The target is an Rx N-terminal domain-containing protein from Solanoideae.

Target sequence: MAYGAITCLMRTIHQSMELTGCDLQPFYEKLECLRAILEKPWKATDDVEALTSLEAEITELAYSAEDMIDLVSSKVFIAQNVEERSRSMWELLFVLEQALECIDSTMKQWMATSYRMKDLKVQTYLLPVYLNML

Starting minibinder sequence: SAEGEAFERLVEVGAKYGMTREAAERLRASVKRVVAENPDDMERVKELGFQLLIEAVKAIPGLSEAQKERAVNATASSVVSIIRNLYREL

Co-folded model of the target and the binder:
Amino acid sequence: MAYGAITCLMRTIHQSMELTGCDLQPFYEKLECLRAILEKPWKATDDVEALTSLEAEITELAYSAEDMIDLVSSKVFIAQNVEERSRSMWELLFVLEQALECIDSTMKQWMATSYRMKDLKVQTYLLPVYLNML
Amino acid sequence: SAEGEAFERLVEVGAKYGMTREAAERLRASVKRVVAENPDDMERVKELGFQLLIEAVKAIPGLSEAQKERAVNATASSVVSIIRNLYREL
Repeated sequence: MAYGAITCLMRTIHQSMELTGCDLQPFYEKLECLRAILEKPWKATDDVEALTSLEAEITELAYSAEDMIDLVSSKVFIAQNVEERSRSMWELLFVLEQALECIDSTMKQWMATSYRMKDLKVQTYLLPVYLNML
Repeated sequence: SAEGEAFERLVEVGAKYGMTREAAERLRASVKRVVAENPDDMERVKELGFQLLIEAVKAIPGLSEAQKERAVNATASSVVSIIRNLYREL
């Protein structure tokens, strides 16, 4: 569910890059890393209810972000002059930054729930790479 | 700091269009002032921040109108990041 929702959001960002000419590649790559984290297989000892709830939240955030990105990307595309286009691109960047912050916050909770405190070595490898992409 | 890293990206990208580090420092200072003066009005900060970026690019000598547009679009991500990181620190 969350994996597929992030994949759809990444596709929407790619389409937005093609439509607007904006360099959104850093956002795409950030989401690619987040999606890869969700590939971790669940164990029988995992808190399935908590992880399922967090993945549902990530799914909703990703779909909401897609809607906002589509709306603002349309404004960039239909802009009638340089200033209007630049202003719409400016707004698109704020929408993307906010969306990624929300998804990032929920993903941190997912990682903390999934990896448990005694699996700190895994978090040490993944979290620094993830944070460096912000 | 994340704000500082965004600033260094602004300097690097802006230099491609002739923005001096000093000009980037002035833009950074103006953005900091706008954020500090509007701690609860992000929409105002967004509008003022955009105007500050436009003025900073207009101050770069020798750019055509097309180059100014490209400069605005190329530096915008860094300036948005500066603004958002300053807000995160409030």

All structures here are computed, so every effect on binding is a prediction rather than a measurement.

The first round makes the replacement A76→R in helix 4 of the binder, and it is predicted to diminish binding severely. The original alanine rests against target W90, whereas the arginine variant cannot be placed on the target with any confidence. A long, charged side chain probably does not fit where a methyl group meets the tryptophan ring. The starting design remains the parent sequence.

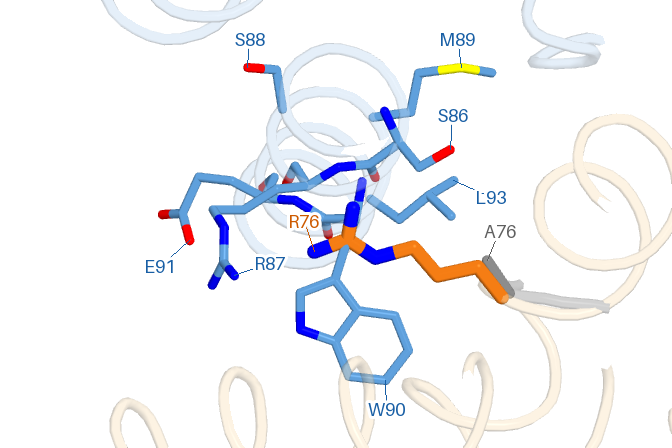
A76→R laid onto the earlier design's pose, with the old side chain in gray, the new one in orange and target residues, including M89, W90 and L93, in blue. Here and below, any dashes link polar atoms that lie close in one sampled model; the text follows the consensus of the predictions, so the two can differ.

One turn along the same helix, V80→A is expected to reduce affinity. Valine touches target W90, L93 and F94, while alanine no longer reaches L93, and the hydrogen bond from binder N73 to target S86 also disappears. The smaller residue seems to leave this hydrophobic patch underfilled, and valine stays.

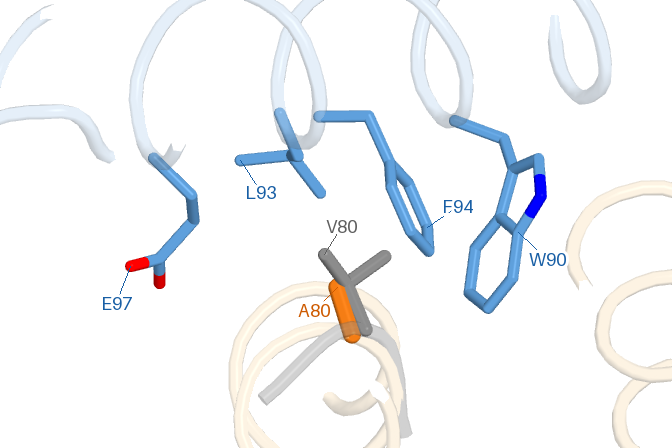
V80→A beside target W90, L93, F94 and E97.

In binder helix 3, F50→W ranks lower than the parent sequence. Phenylalanine lies against target S86, R87 and W90. Tryptophan keeps R87 and W90 but trades S86 for E83, and binder R84 loses touch with target Q98. The larger ring may sit less comfortably on this stretch of target helix, so being aromatic is apparently not enough.

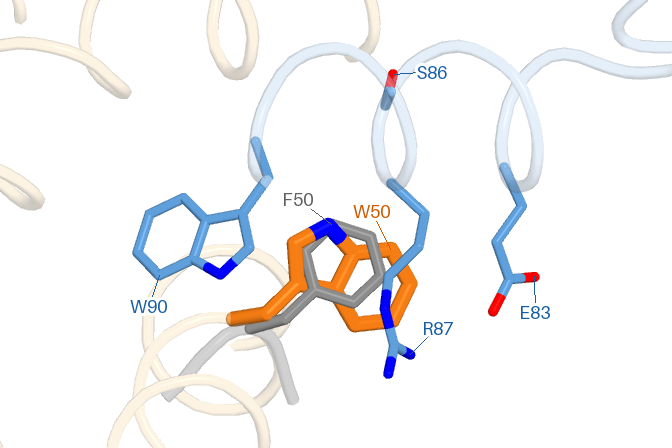
F50→W with target E83, S86, R87 and W90.

The next round, R84→L in helix 4, is predicted to boost binding. Arginine lies along target F94, E97 and Q98 and forms a salt bridge with E101. Leucine gives up the bridge but keeps the other neighbors, and binder V80 gains contact with target E97. A compact nonpolar group beside the F94 ring plausibly outweighs the lost charge pair in this setting. The L84 variant becomes the parent sequence.

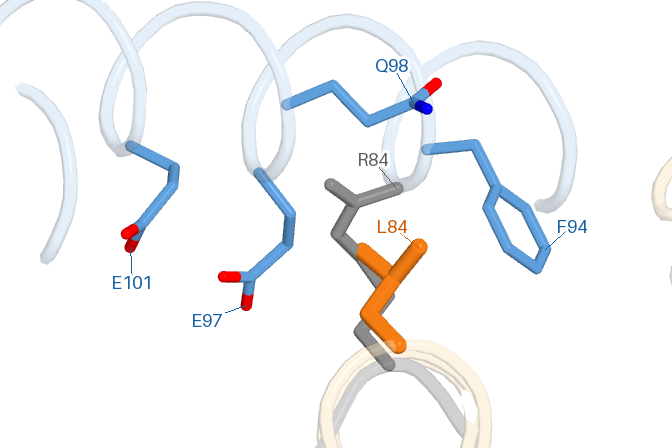
R84→L with target F94, E97, Q98 and E101.

The combination F50→W + L84→I + R88→M is predicted to be strongly deleterious and is dropped. Binder W50 and I84 touch the same target residues as their predecessors, while M88, in helix 4, stays against target E101 but cannot form arginine's salt bridge. That loss may matter, and F50→W has already ranked lower alone, but the size of the drop cannot be assigned to any single replacement.

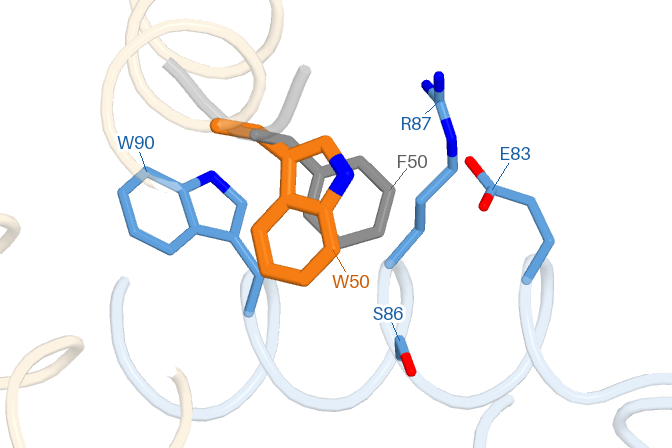
F50→W, from the combined round, near target E83, S86, R87 and W90.

With A76→V, the design ranks far lower. Valine keeps alanine's contact with target W90 and adds L93, so the contacts alone do not explain the result. Taken with the arginine variant, it suggests a tight space where even a modest increase in bulk disturbs how helix 4 sits against the target. Alanine is retained.

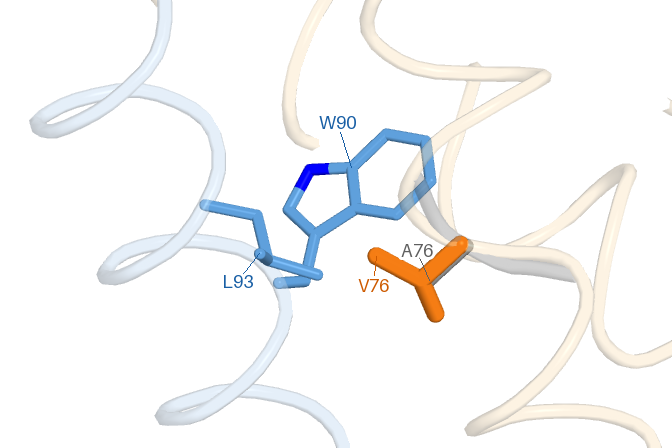
A76→V next to target W90 and L93.

Within helix 4, S77→F + L84→M + N85→S is expected to enhance affinity. Serine 77 touches only target L93, whereas phenylalanine reaches L24, F27, L93 and E97, spanning from a target loop to the helix that carries W90. Binder M84 keeps leucine's partners, and position 85 has no lasting target contact before or after.

Elsewhere, binder R9 gains a salt bridge with target D23, and binder R88 gains one with target E97. Binder N73 leaves target M89 and hydrogen-bonds to the backbone of T20. The wider reach of F77 is a tempting explanation, but this round does not isolate it. All three replacements enter the parent sequence.

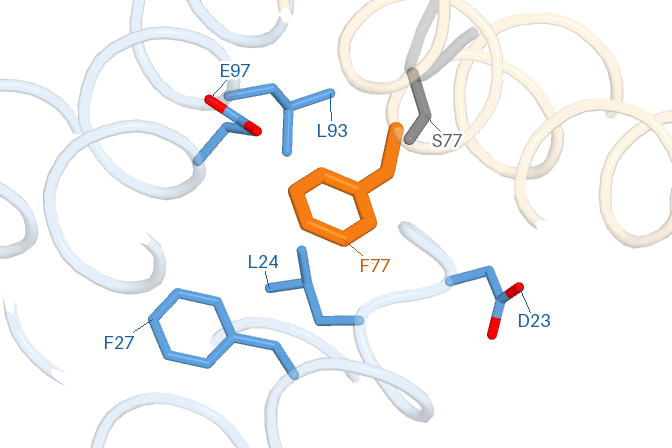
S77→F among target D23, L24, F27, L93 and E97.

On this new background, V80→E is predicted to diminish binding sharply. Glutamate keeps valine's contacts with target L93, F94 and E97 but loses W90, and it brings a negative charge close to that of E97. Repulsion and the cost of partly burying a carboxylate are both likely contributors. Three links around the target loop also vanish: binder R9 to target D23, binder N73 to target T20, and binder F77 to target L24. The parent sequence keeps valine.

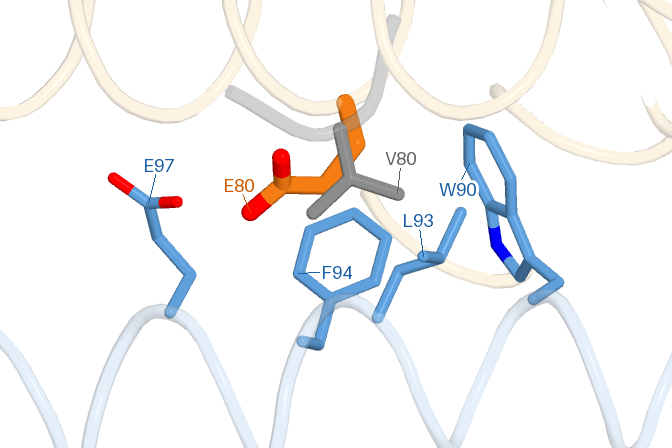
V80→E with target W90, L93, F94 and E97.

L53→K, in helix 3, is predicted to be deleterious and is not kept. Both side chains touch target W90, but a flexible, charged lysine is probably a poorer partner for the ring than leucine. The same three loop links are lost, and gains elsewhere, including a hydrogen bond from binder S81 to target E97, apparently do not compensate.

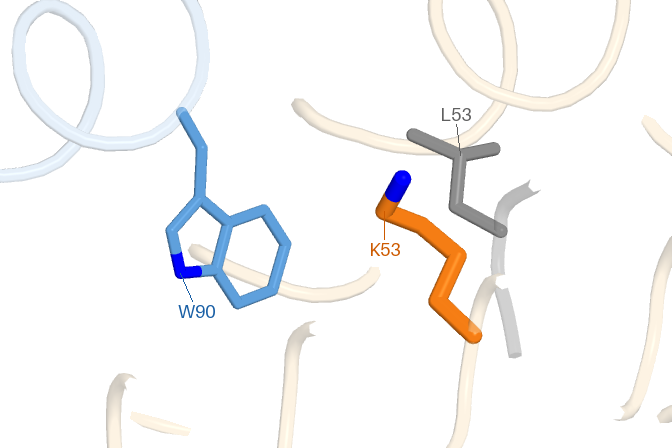
L53→K beside target W90.

A76→V is then tried on the current parent sequence, where it is expected to reduce affinity greatly. Valine again adds target L93 to the W90 contact, and the three loop links drop out. Getting this result on two backgrounds strengthens the inference that position 76 needs to be small, however conservative the replacement looks.

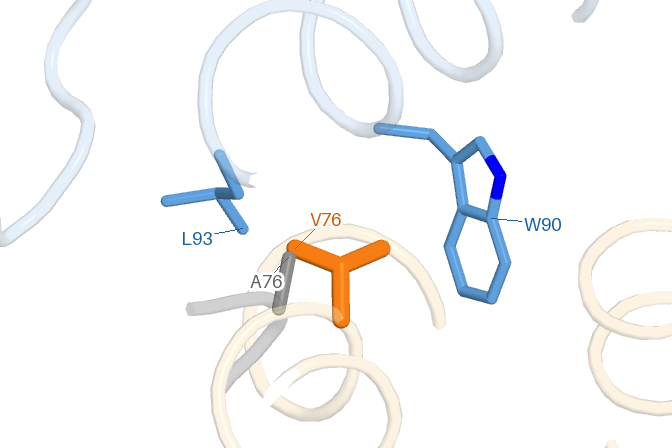
A76→V shown against target W90 and L93.

The round combining F50→D + A76→R + M84→K ranks far lower. It puts charges at three nonpolar positions that face the target helix from S86 to Q98, and no reliable bound arrangement emerges, so there are no new contacts to interpret. Since A76→R has the same effect alone on the starting design, this says little about D50 or K84 individually. None is carried forward.

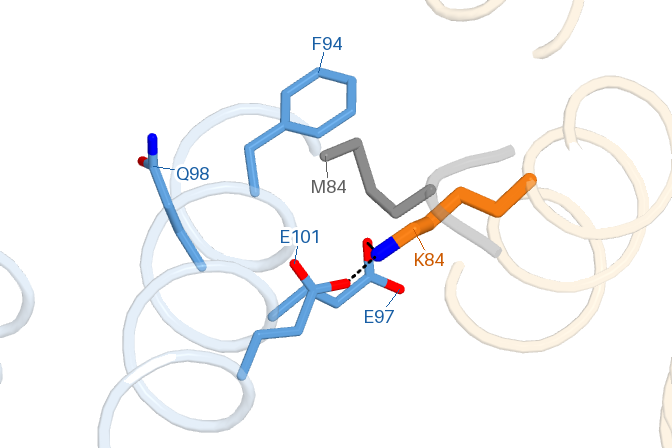
M84→K, from the combined round, with target F94, E97, Q98 and E101.

F50→I is predicted to be highly deleterious. Isoleucine still meets target R87 and W90 but misses S86, and the three loop links are absent again. Hydrophobicity alone seems insufficient here. With tryptophan also ranking lower, the likeliest reading is that the site suits the particular size and flat shape of phenylalanine, which stays.

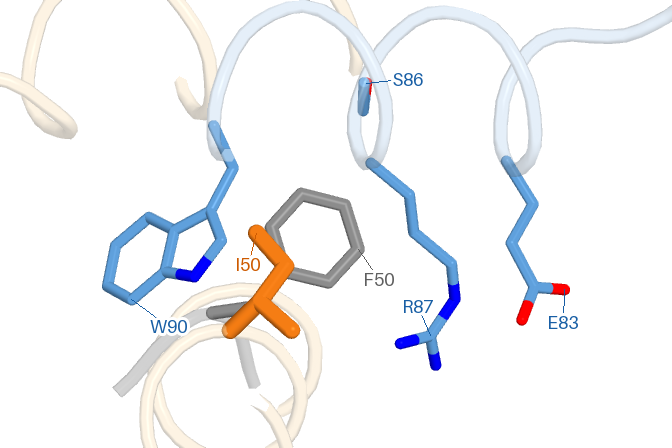
F50→I near target E83, S86, R87 and W90.

Binder V72→N, in helix 4, ranks lower and is discarded. Either side chain only grazes target S86, so direct contacts offer little explanation. Asparagine is a relatively poor helix former and might unsettle the binder locally. The three loop links disappear here too, but they do so after such varied replacements that they may simply be fragile.

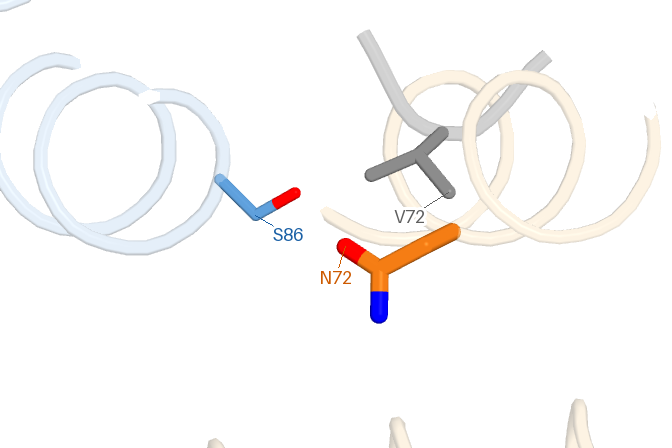
Binder V72→N beside target S86.

At the neighboring position, N73→W is predicted to boost binding. Asparagine offers a hydrogen bond to the backbone of target T20. Tryptophan instead nestles among target T20, C22, K75, V76, R85, S86 and M89 and hydrogen-bonds to S86. The indole appears to fill a recess that asparagine leaves largely empty, while still supplying a polar group. Binder A76 also gains contact with target M89, and binder R9 and V13 settle against target D23. W73 joins the parent sequence.

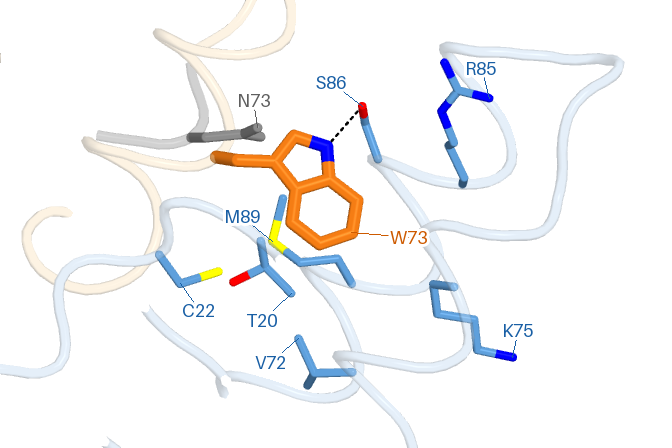
N73→W among target T20, C22, V72, K75, R85, S86 and M89.

The reversion F77→S is predicted to be neutral. Phenylalanine's contacts with target L24, L93, E97 and L100 give way to a serine that touches F27 and hydrogen-bonds to the backbone of D23. Binder R9 and V13 lose target D23, but binder W73 gains a backbone hydrogen bond to it, along with contacts to target W90 and L93. These changes may offset one another. F77 is kept, although it looks dispensable with W73 present.

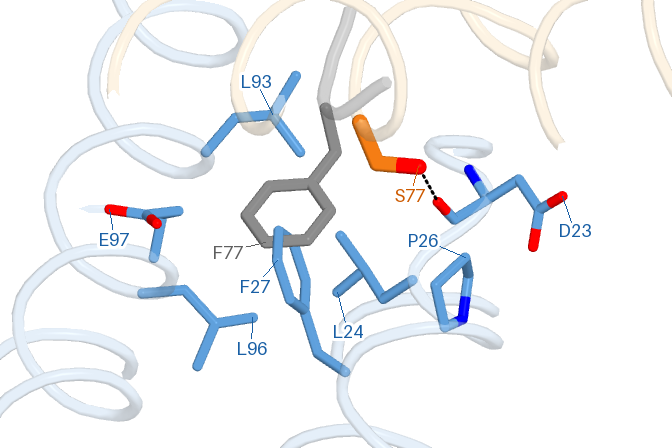
F77→S with target residues including D23, L24, F27, L93 and E97.

Restoring arginine through M84→R leaves predicted affinity about the same. Methionine lies against target F94, E97 and Q98. Arginine also covers F94 and E97, with a salt bridge to E97 and a hydrogen bond to Q98. Its aliphatic stem can presumably stand in for methionine, so the earlier advantage of leucine does not amount to a general rule against charge here. The parent sequence retains M84.

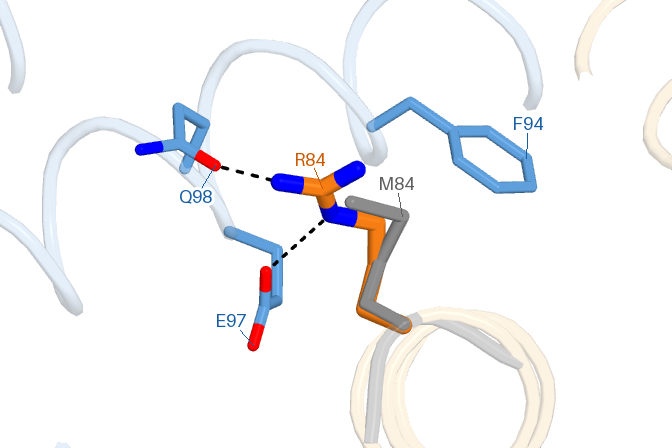
M84→R alongside target F94, E97 and Q98.

W73→K is expected to reduce affinity. Lysine hydrogen-bonds to the backbone of target T20 and touches T20, G21 and M89, but it gives up tryptophan's contacts with target C22, K75, V76, R85 and S86. Binder A76 also loses target M89. Like asparagine, lysine seems able to reach the edge of the recess without filling it, and tryptophan stays.

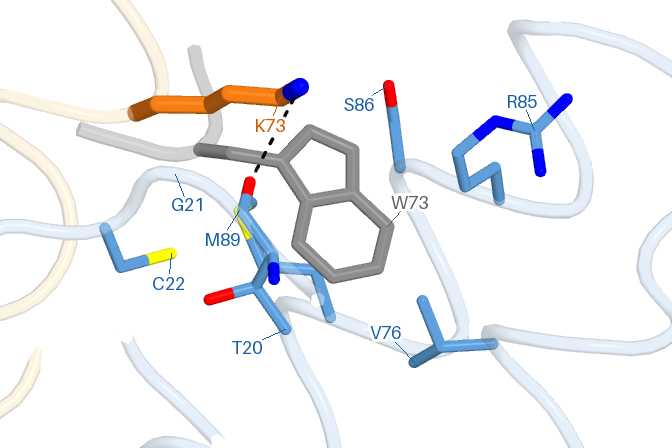
W73→K with target T20, G21, C22, V76, R85, S86 and M89.

Repeating V80→A with W73 in place is predicted to diminish binding, as it does on the starting design. Alanine holds on to target W90 and F94 but loses L93 and E97. Binder W73 also slips from target K75, and binder M84 from target Q98. The gains elsewhere apparently do not remove the need to fill this patch, so valine is retained.

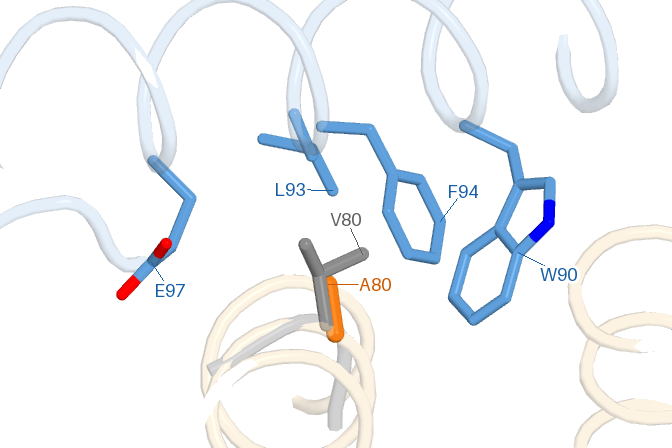
V80→A against target W90, L93, F94 and E97.

The best design overall carries N73→W + S77→F + R84→M + N85→S. It ranks far higher than the starting design, and its interface is predicted with confidence.

Final sequence: SAEGEAFERLVEVGAKYGMTREAAERLRASVKRVVAENPDDMERVKELGFQLLIEAVKAIPGLSEAQKERAVWATAFSVVSIIMSLYREL

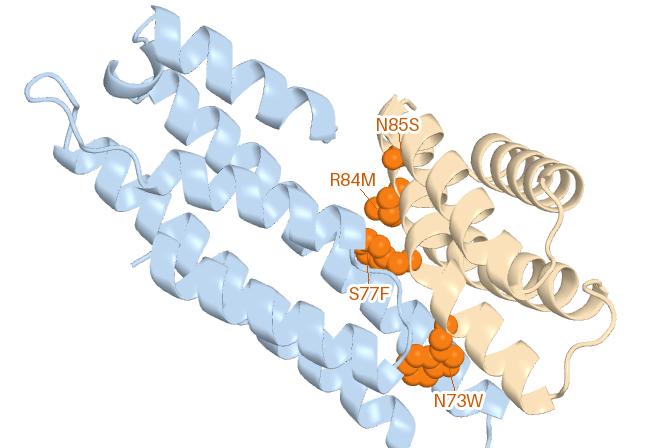
The whole final complex, with the target in pale blue, the binder in pale orange and the side chains that differ from the start as orange spheres.

The predictions favor a binder that surrounds target W90, and nearby L93 and F94, with closely fitted nonpolar side chains. Binder F50, L53, A76, V79, V80 and I83 form that surface. Among the residues tried, the preferences are phenylalanine at 50, leucine at 53, a small alanine at 76 and valine at 80. Extra bulk is favored at binder position 73, where tryptophan reaches between target T20, V76 and M89.

The edges look more tolerant. With W73 present, binder position 77 accepts phenylalanine or serine, and position 84 accepts methionine or arginine, both of which can lie along target F94. The modeled rim also carries salt bridges from binder R9, K46, E47, E69 and R88 to target D23, E91, R87, R85 and E97, respectively, although none of these binder residues is replaced on its own.

The predictions argue against enlarging binder position 76, shrinking 80, reshaping the side chain at 50 or putting asparagine at 72. They also favor keeping charge out of the hydrophobic center, particularly an acidic side chain at binder position 80, next to target E97.